An antibody Fv against a helix-turn-helix domain-containing protein

The starting design is an antibody Fv that sets its heavy chain mainly against helices of the target, a helix-turn-helix domain-containing protein, and its light chain against strands and a loop. All structures and binding changes here are computed predictions, not measurements.

Target: MNAAPLSSPRLQRVLALLRDGRPHTTRDIVRRARVMAVNACVAELRVHGAVIHCRARRVNGARRYYYTMLKEPKDG

Starting design: VH: QVQLVQSGAEVKKPGASVKVSCKASGYRFTRYTIHWVRQAPGQGLEWMGRIIPAFDETKYAPRLQDRVTMTRDTSTSTVYMELSSLRSEDTAVYYCARNFGAENTYWGQGTTVTVSS VL: DVVMTQSPLSLPVTLGQPASISCKSSQSLRVIENYYALNWFQQRPGQSPRRLIYWASDQSSGVPDRFSGSGSGTDFTLKISRVEAEDVGVYYCMQLLEDDYTFGQGTRLEIK

The two are predicted to dock like this:
Amino acid sequence: MNAAPLSSPRLQRVLALLRDGRPHTTRDIVRRARVMAVNACVAELRVHGAVIHCRARRVNGARRYYYTMLKEPKDG
Amino acid sequence: QVQLVQSGAEVKKPGASVKVSCKASGYRFTRYTIHWVRQAPGQGLEWMGRIIPAFDETKYAPRLQDRVTMTRDTSTSTVYMELSSLRSEDTAVYYCARNFGAENTYWGQGTTVTVSS
Amino acid sequence: DVVMTQSPLSLPVTLGQPASISCKSSQSLRVIENYYALNWFQQRPGQSPRRLIYWASDQSSGVPDRFSGSGSGTDFTLKISRVEAEDVGVYYCMQLLEDDYTFGQGTRLEIK
Repeated sequence: MNAAPLSSPRLQRVLALLRDGRPHTTRDIVRRARVMAVNACVAELRVHGAVIHCRARRVNGARRYYYTMLKEPKDG
Repeated sequence: QVQLVQSGAEVKKPGASVKVSCKASGYRFTRYTIHWVRQAPGQGLEWMGRIIPAFDETKYAPRLQDRVTMTRDTSTSTVYMELSSLRSEDTAVYYCARNFGAENTYWGQGTTVTVSS
Repeated sequence: DVVMTQSPLSLPVTLGQPASISCKSSQSLRVIENYYALNWFQQRPGQSPRRLIYWASDQSSGVPDRFSGSGSGTDFTLKISRVEAEDVGVYYCMQLLEDDYTFGQGTRLEIK
């Protein structure tokens, strides 16, 4: 899989949000980091060495996905 | 190397405002959140709030929400914390700190603000 | 609001002996299995704080191996295996699960 450079503005926005180490929902990432495809951004960050855990939880009967960055990507 | 260099000590009267600066260097300014933490004499650490420079997004401690404003200037890699309606209880050392997540945390040297009549 | 409670608040220790500081949170700090949103900071006299431990148990770069963190859920411990003179200072735990970051009261470590 080819990933955009880590310096890509959209990857940097997602990283700036996730690196606080707190869990973030897909909707939170879309809204605050202003990205359209969270899964693609996360996959690209993983190619750069980030460890990002995705966990499903049921909230008000709907399944929601939470992303938590456990390890930073390599600065490249 | 990462550095956070804060503005100098301030002496203020009750009711005035203070604006403390924190200039970042040695990393890409918009990549990390900056927190403000204060410490009254002989007391513990109190989180005041944070700004995410990439988004110009702030969140403040509820106790201070009505009196604190945080801003940033990306062209100078500087964050500012302004506290208004100062009281003697606001006498403290004010710190900026980069990032409380997995990456290392770096702290500024502290800025002493003294509020006295 | 997540309340962080440290004990003891004052900790006199003999040089070379172990020290242990407790931190309890009013809510679980679990992010995912075995990852807890808890940091430990050291503040030496007259200095800015520095981070010792993150994720409750991961040692920050440049921190001596004698510092270790453990715990889960709401109960966390910072241990110093053999106290040295340079360890004098105040130690704070801090939660970062909620976006309003709260510190414990601090534990003042002194050599007796």

Binder residues carry H: or L: for the heavy or light chain, numbered sequentially along each; target residues have no prefix. H:Phe55 rests among Arg13, Leu17, Arg32 and Ala33, and H:Glu57 forms a salt bridge with Arg32. L:Ile32, L:Tyr35 and L:Trp55 gather around Leu70, while L:Asp99 lies against Arg22.

The first mutant changes H:Gly101 to Ala and L:Ile32 to Val. The glycine grazes Arg19 and Asp20; the isoleucine contacts His53 and Leu70. Here the pair greatly raises predicted binding and is carried forward. H:Ala101 meets Asp20, L:Val32 keeps both contacts, and Arg22 gains a salt bridge with L:Asp99 and a hydrogen bond with L:Tyr101. These small size changes may let the loops settle more snugly.

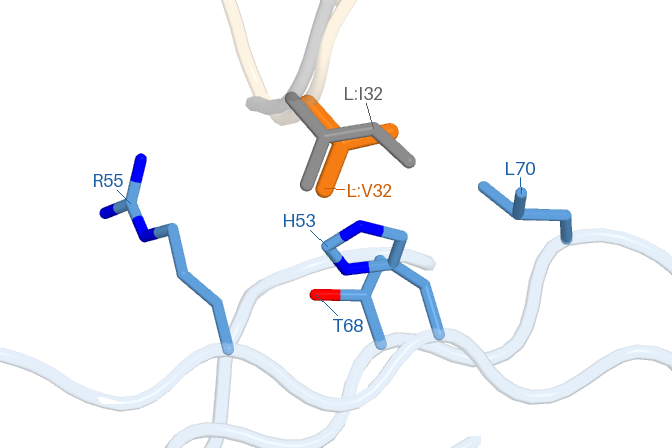
L:Ile32 to Val near His53 and Leu70, with the old side chain gray, the new one orange and target residues blue. Dashes in these pictures mark polar contacts in a single prediction; the discussion ignores those that don't recur across predictions.

The next mutant changes H:Arg31 to Glu, H:Phe55 to Met, L:Trp55 to Thr and L:Asp99 to Tyr. The originals touch Gln12, Leu17, Leu70 and Arg22 respectively, among others. Relative to the best design so far, it is predicted to bind far worse. No reliable placement emerges, so blaming the loss of two rings and a salt bridge is conjecture.

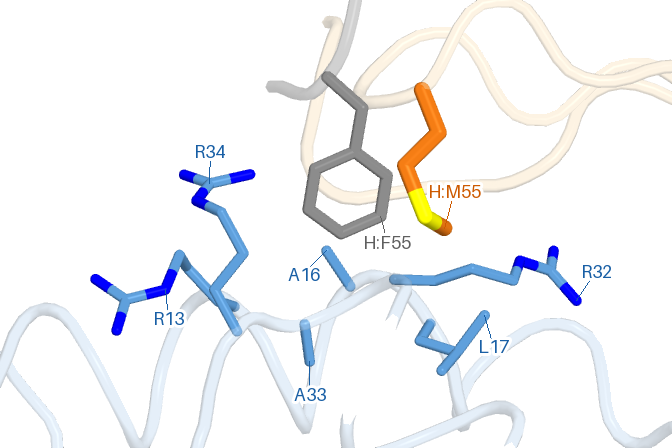
H:Phe55 to Met near Arg13, Leu17 and Ala33.

Now consider H:Arg50 to Glu with L:Tyr35 to Phe. The arginine sits near the similarly charged Arg32, and the tyrosine contacts Leu70. With these edits, engagement is expected to be severely impaired. H:Glu50 pairs with Arg22 but also approaches Asp20, while L:Phe35 stays on Leu70. Repulsion between the acids, or the missing tyrosine hydroxyl, may outweigh the new salt bridge.

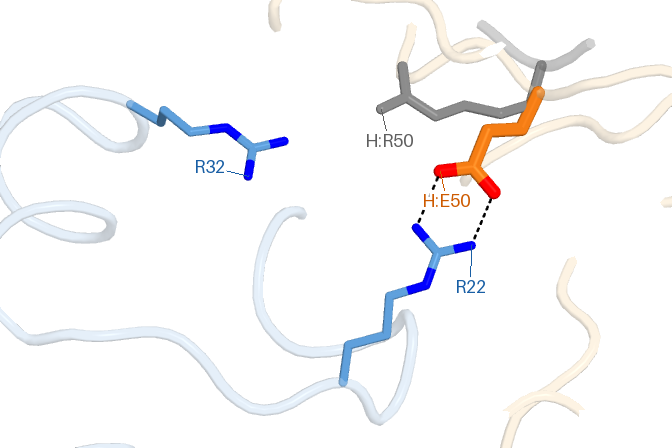
H:Arg50 to Glu near Arg22 and Arg32.

Another mutant combines H:Phe55 to Gly, L:Val31 to Ile, L:Tyr35 to Phe and L:Leu96 to Tyr. The first three originals contact the helices, Pro23 and Leu70 respectively; the leucine brushes Arg22. The predicted effect on binding is a large reduction. The complex is too uncertain to interpret, though removing a whole side chain from the helices could contribute.

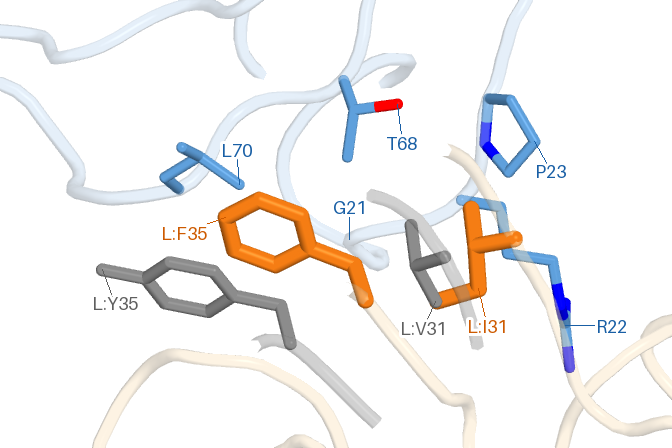
L:Val31 to Ile and L:Tyr35 to Phe near Pro23 and Leu70.

H:Ala101 to Lys and L:Tyr35 to Trp replace residues touching Asp20 and Leu70. Here the pair sharply lowers predicted binding. The lysine lies on Gly21, the tryptophan spans Val51, Leu70 and Lys71, and H:Phe55 loses Arg13 and Ala33. The added bulk may shift the whole binder.

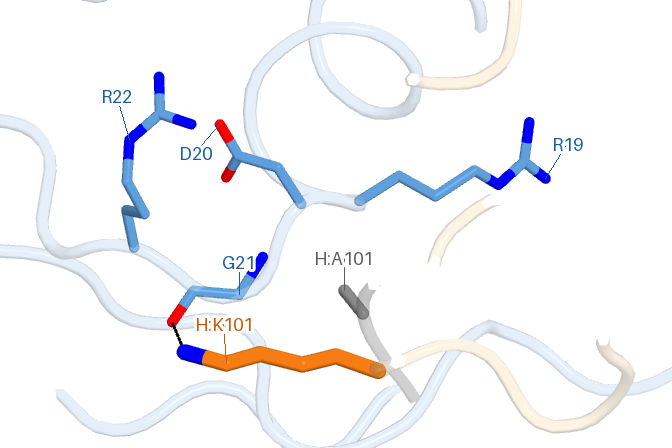
H:Ala101 to Lys near Asp20 and Gly21.

Next come H:Arg28 to Thr and H:Arg31 to Tyr. The first arginine has no lasting contact; the second hydrogen-bonds to Gln12 and, through backbone, to Arg19. Relative to the best design so far, this mutant is predicted to bind better, and both edits are kept. H:Thr28 stays free, while H:Tyr31 retains the backbone bond and leans on Gln12 without hydrogen-bonding to it. The ring may fit well, and shedding positive charge may suit this arginine-rich target.

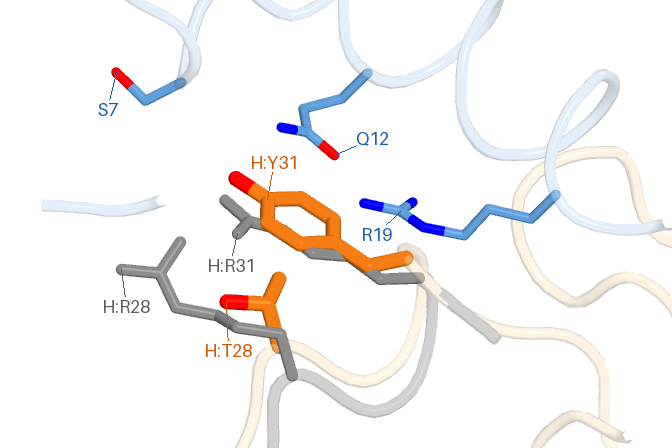
H:Arg31 to Tyr and H:Arg28 to Thr, shown with Gln12 and Arg19.

The following mutant changes H:Tyr31 to Asp, H:Ala54 to Val, L:Val31 to Gln and L:Asp99 to Gln. The originals meet Gln12, Ala16 (faintly), Pro23 and Arg22. If the binder takes these on, its predicted engagement is badly impaired. L:Gln31 adds a hydrogen bond to the Gly21 backbone, but H:Asp31 leaves Gln12, and Arg22 loses its salt bridge and its bond to L:Tyr101. Those losses plausibly dominate.

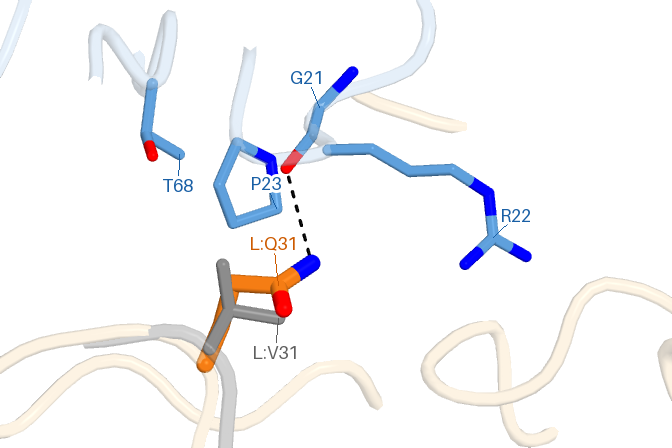
L:Val31 to Gln near Gly21 and Pro23.

H:Arg50 to Ser and H:Ile52 to Leu replace a positive charge near Arg32 and a side chain skimming Ala16 and Arg32. The predicted effect on binding is neutral, and neither is kept. The like-charge pairing disappears and H:Leu52 settles on Ala16, but H:Phe55 loses Ala33, so gains and losses may cancel.

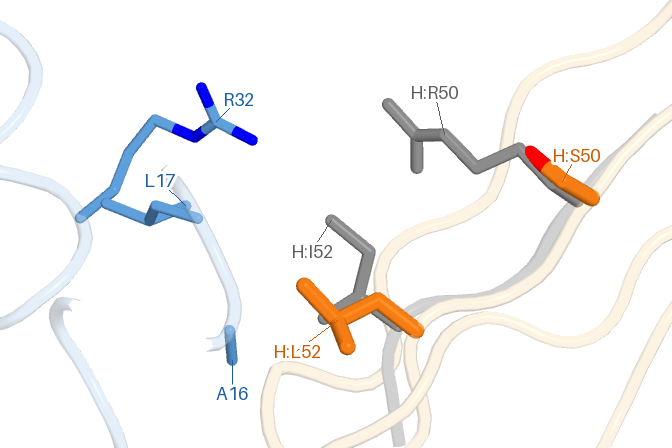
H:Ile52 to Leu and H:Arg50 to Ser, shown with Ala16 and Arg32.

H:Tyr31 to Ser and H:Glu57 to Leu alter the ring on Gln12 and the acid paired with Arg32. Here the edits greatly lower modelled binding. The serine keeps only the backbone bond to Arg19, and the leucine touches Arg32 without balancing its charge. Either loss could matter.

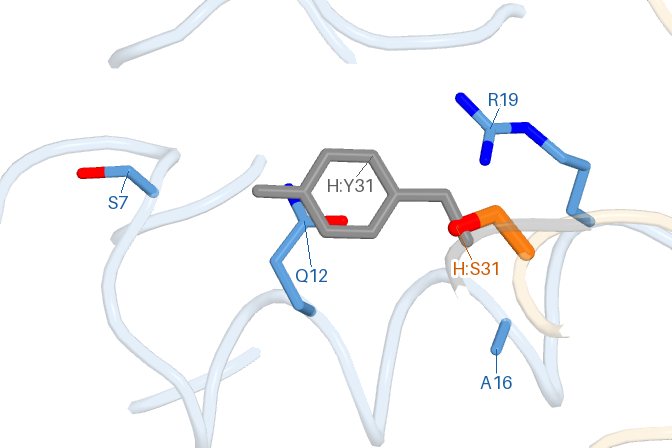
H:Tyr31 to Ser near Gln12 and Arg19.

Now take H:Thr30 to Ser, H:Ala101 to Arg, L:Tyr35 to Ser and L:Tyr101 to Trp. The originals respectively graze Ala16, contact Asp20, cover Leu70 and hydrogen-bond to Arg22. Relative to the best design so far, this mutant is expected to bind much worse. H:Arg101 bonds to the backbone of Asp20 and Gly21, but L:Ser35 hardly reaches Leu70, and H:Ser30 and L:Trp101 make no lasting contact. The new bonds apparently cannot replace the tyrosine interactions.

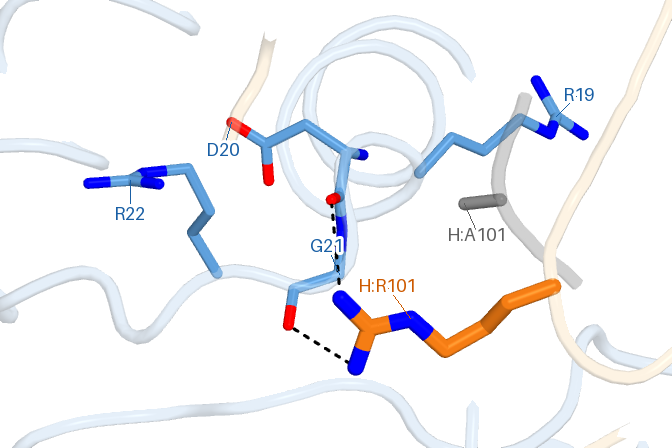
H:Ala101 to Arg near Asp20 and Gly21.

H:Tyr31 to Gln and L:Glu98 to Trp replace the ring on Gln12 and an acid at the fringe of Arg22. With this pair, engagement is predicted to be impaired. H:Gln31 hydrogen-bonds to Gln12 and L:Trp98 makes a backbone bond to Arg22, but that arginine loses its packing with L:Asp99 and its bond to L:Tyr101. Disturbing this arrangement may cost more than the new bonds return.

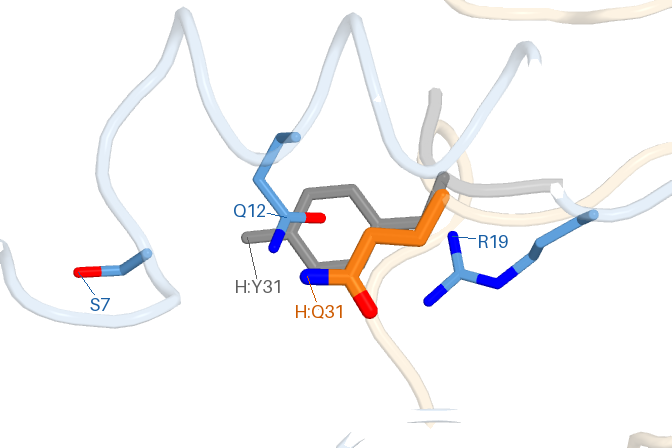
H:Tyr31 to Gln near Gln12 and Arg19.

The next mutant changes H:Ala54 to Leu, H:Phe55 to Leu, H:Glu103 to Arg and L:Ala37 to Leu. H:Ala54 brushes Ala16, the phenylalanine spans the helices, the glutamate touches Glu72, and L:Ala37 has no regular partner. The predicted effect on binding is an improvement, and all four are carried forward. H:Leu54 reaches Gln12 and Arg13, H:Leu55 keeps only Arg13, and L:Leu37 meets Gly21 and Arg22. H:Arg103 scarcely contacts Glu72. New packing and removal of an acid beside Glu72 may both help.

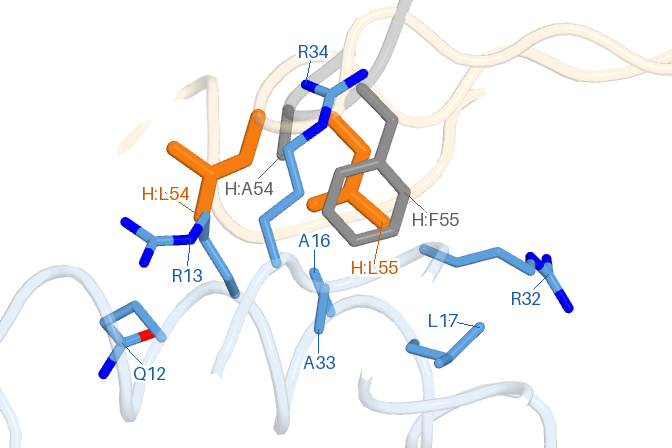
H:Phe55 to Leu and H:Ala54 to Leu near Gln12, Arg13 and Leu17.

H:Glu57 to Gln and L:Leu96 to Glu alter the salt-bridge partner of Arg32 and a residue with a backbone bond to Arg22. Here the pair steeply lowers predicted binding. The glutamine hydrogen-bonds to Arg32, and L:Glu96 keeps the backbone bond. As with leucine earlier, Arg32 seems to miss its charged partner, although the light-chain edit may also hurt.

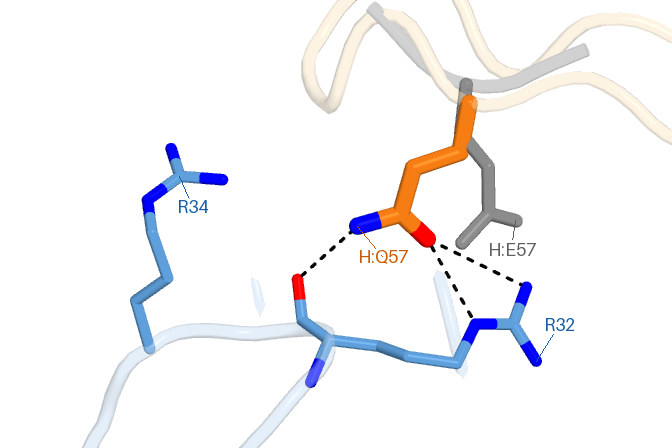
H:Glu57 to Gln near Arg32 and Arg34.

Another mutant combines H:Tyr31 to Asn, L:Val32 to Thr, L:Tyr35 to Arg and L:Tyr101 to Asp. The first original rests on Gln12, the middle two share Leu70, and the fourth bonds to Arg22. Relative to the best design so far, it is predicted to bind worse. H:Asn31 hydrogen-bonds to Gln12, but L:Thr32 keeps only His53, and L:Arg35 and L:Asp101 merely skim Leu70 and Arg22. Uncovering the hydrophobic Leu70 is a likely cost.

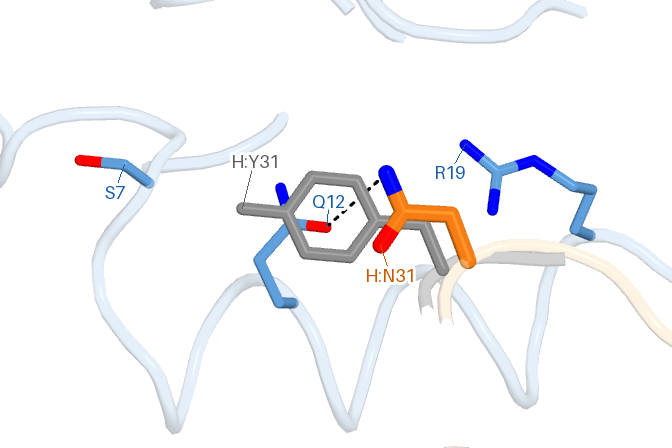
H:Tyr31 to Asn near Gln12 and Arg19.

H:Ala102 to Gly and H:Asn104 to Gly trim one residue grazing Arg19 and Glu72 and another with no lasting contact. With these edits, engagement is expected to be preserved; neither is kept. H:Arg103 gains a backbone bond to Glu72, and the removed side chains seem to contribute little.

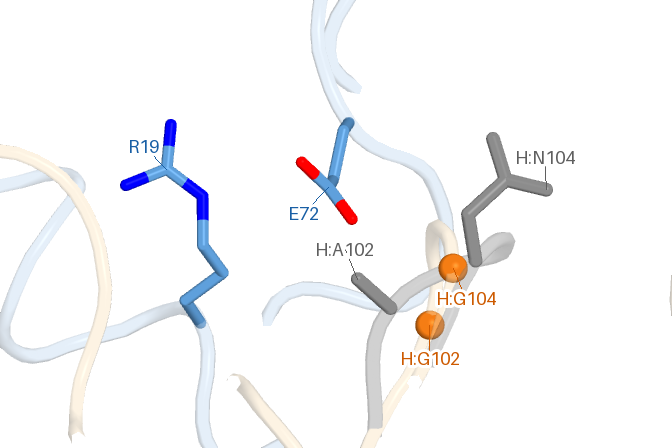
H:Ala102 to Gly and H:Asn104 to Gly, shown with Arg19 and Glu72.

The best design overall carries H:Thr28, H:Tyr31, H:Leu54, H:Leu55, H:Ala101, H:Arg103, L:Val32 and L:Leu37. Its interface is confidently modelled, and it is predicted to bind far better than the start.

Final design: VH: QVQLVQSGAEVKKPGASVKVSCKASGYTFTYYTIHWVRQAPGQGLEWMGRIIPLLDETKYAPRLQDRVTMTRDTSTSTVYMELSSLRSEDTAVYYCARNFAARNTYWGQGTTVTVSS VL: DVVMTQSPLSLPVTLGQPASISCKSSQSLRVVENYYLLNWFQQRPGQSPRRLIYWASDQSSGVPDRFSGSGSGTDFTLKISRVEAEDVGVYYCMQLLEDDYTFGQGTRLEIK

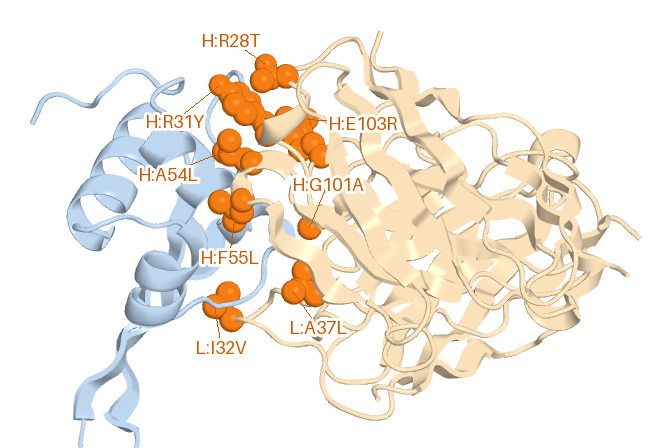
The final complex, with the target pale blue, the binder pale orange and side chains that differ from the start as orange spheres.

Because every mutant combines edits, preferences at single positions remain inferences. Along the helices, the predictions favor an aromatic H:Tyr31 on Gln12, aliphatic H:Leu54 and H:Leu55 against Arg13, and an acidic H:Glu57 facing Arg32. From Asp20 to Arg22, they favor a small H:Ala101, a hydrophobic L:Leu37, and the charge of L:Asp99 together with the hydrogen bond of L:Tyr101. Leu70 appears best served by a hydrophobic cover of L:Val32, L:Tyr35 and L:Trp55. The predictions disfavor neutralizing either salt bridge, replacing H:Ala101 with a long basic residue, and trading established packing for extra hydrogen bonds.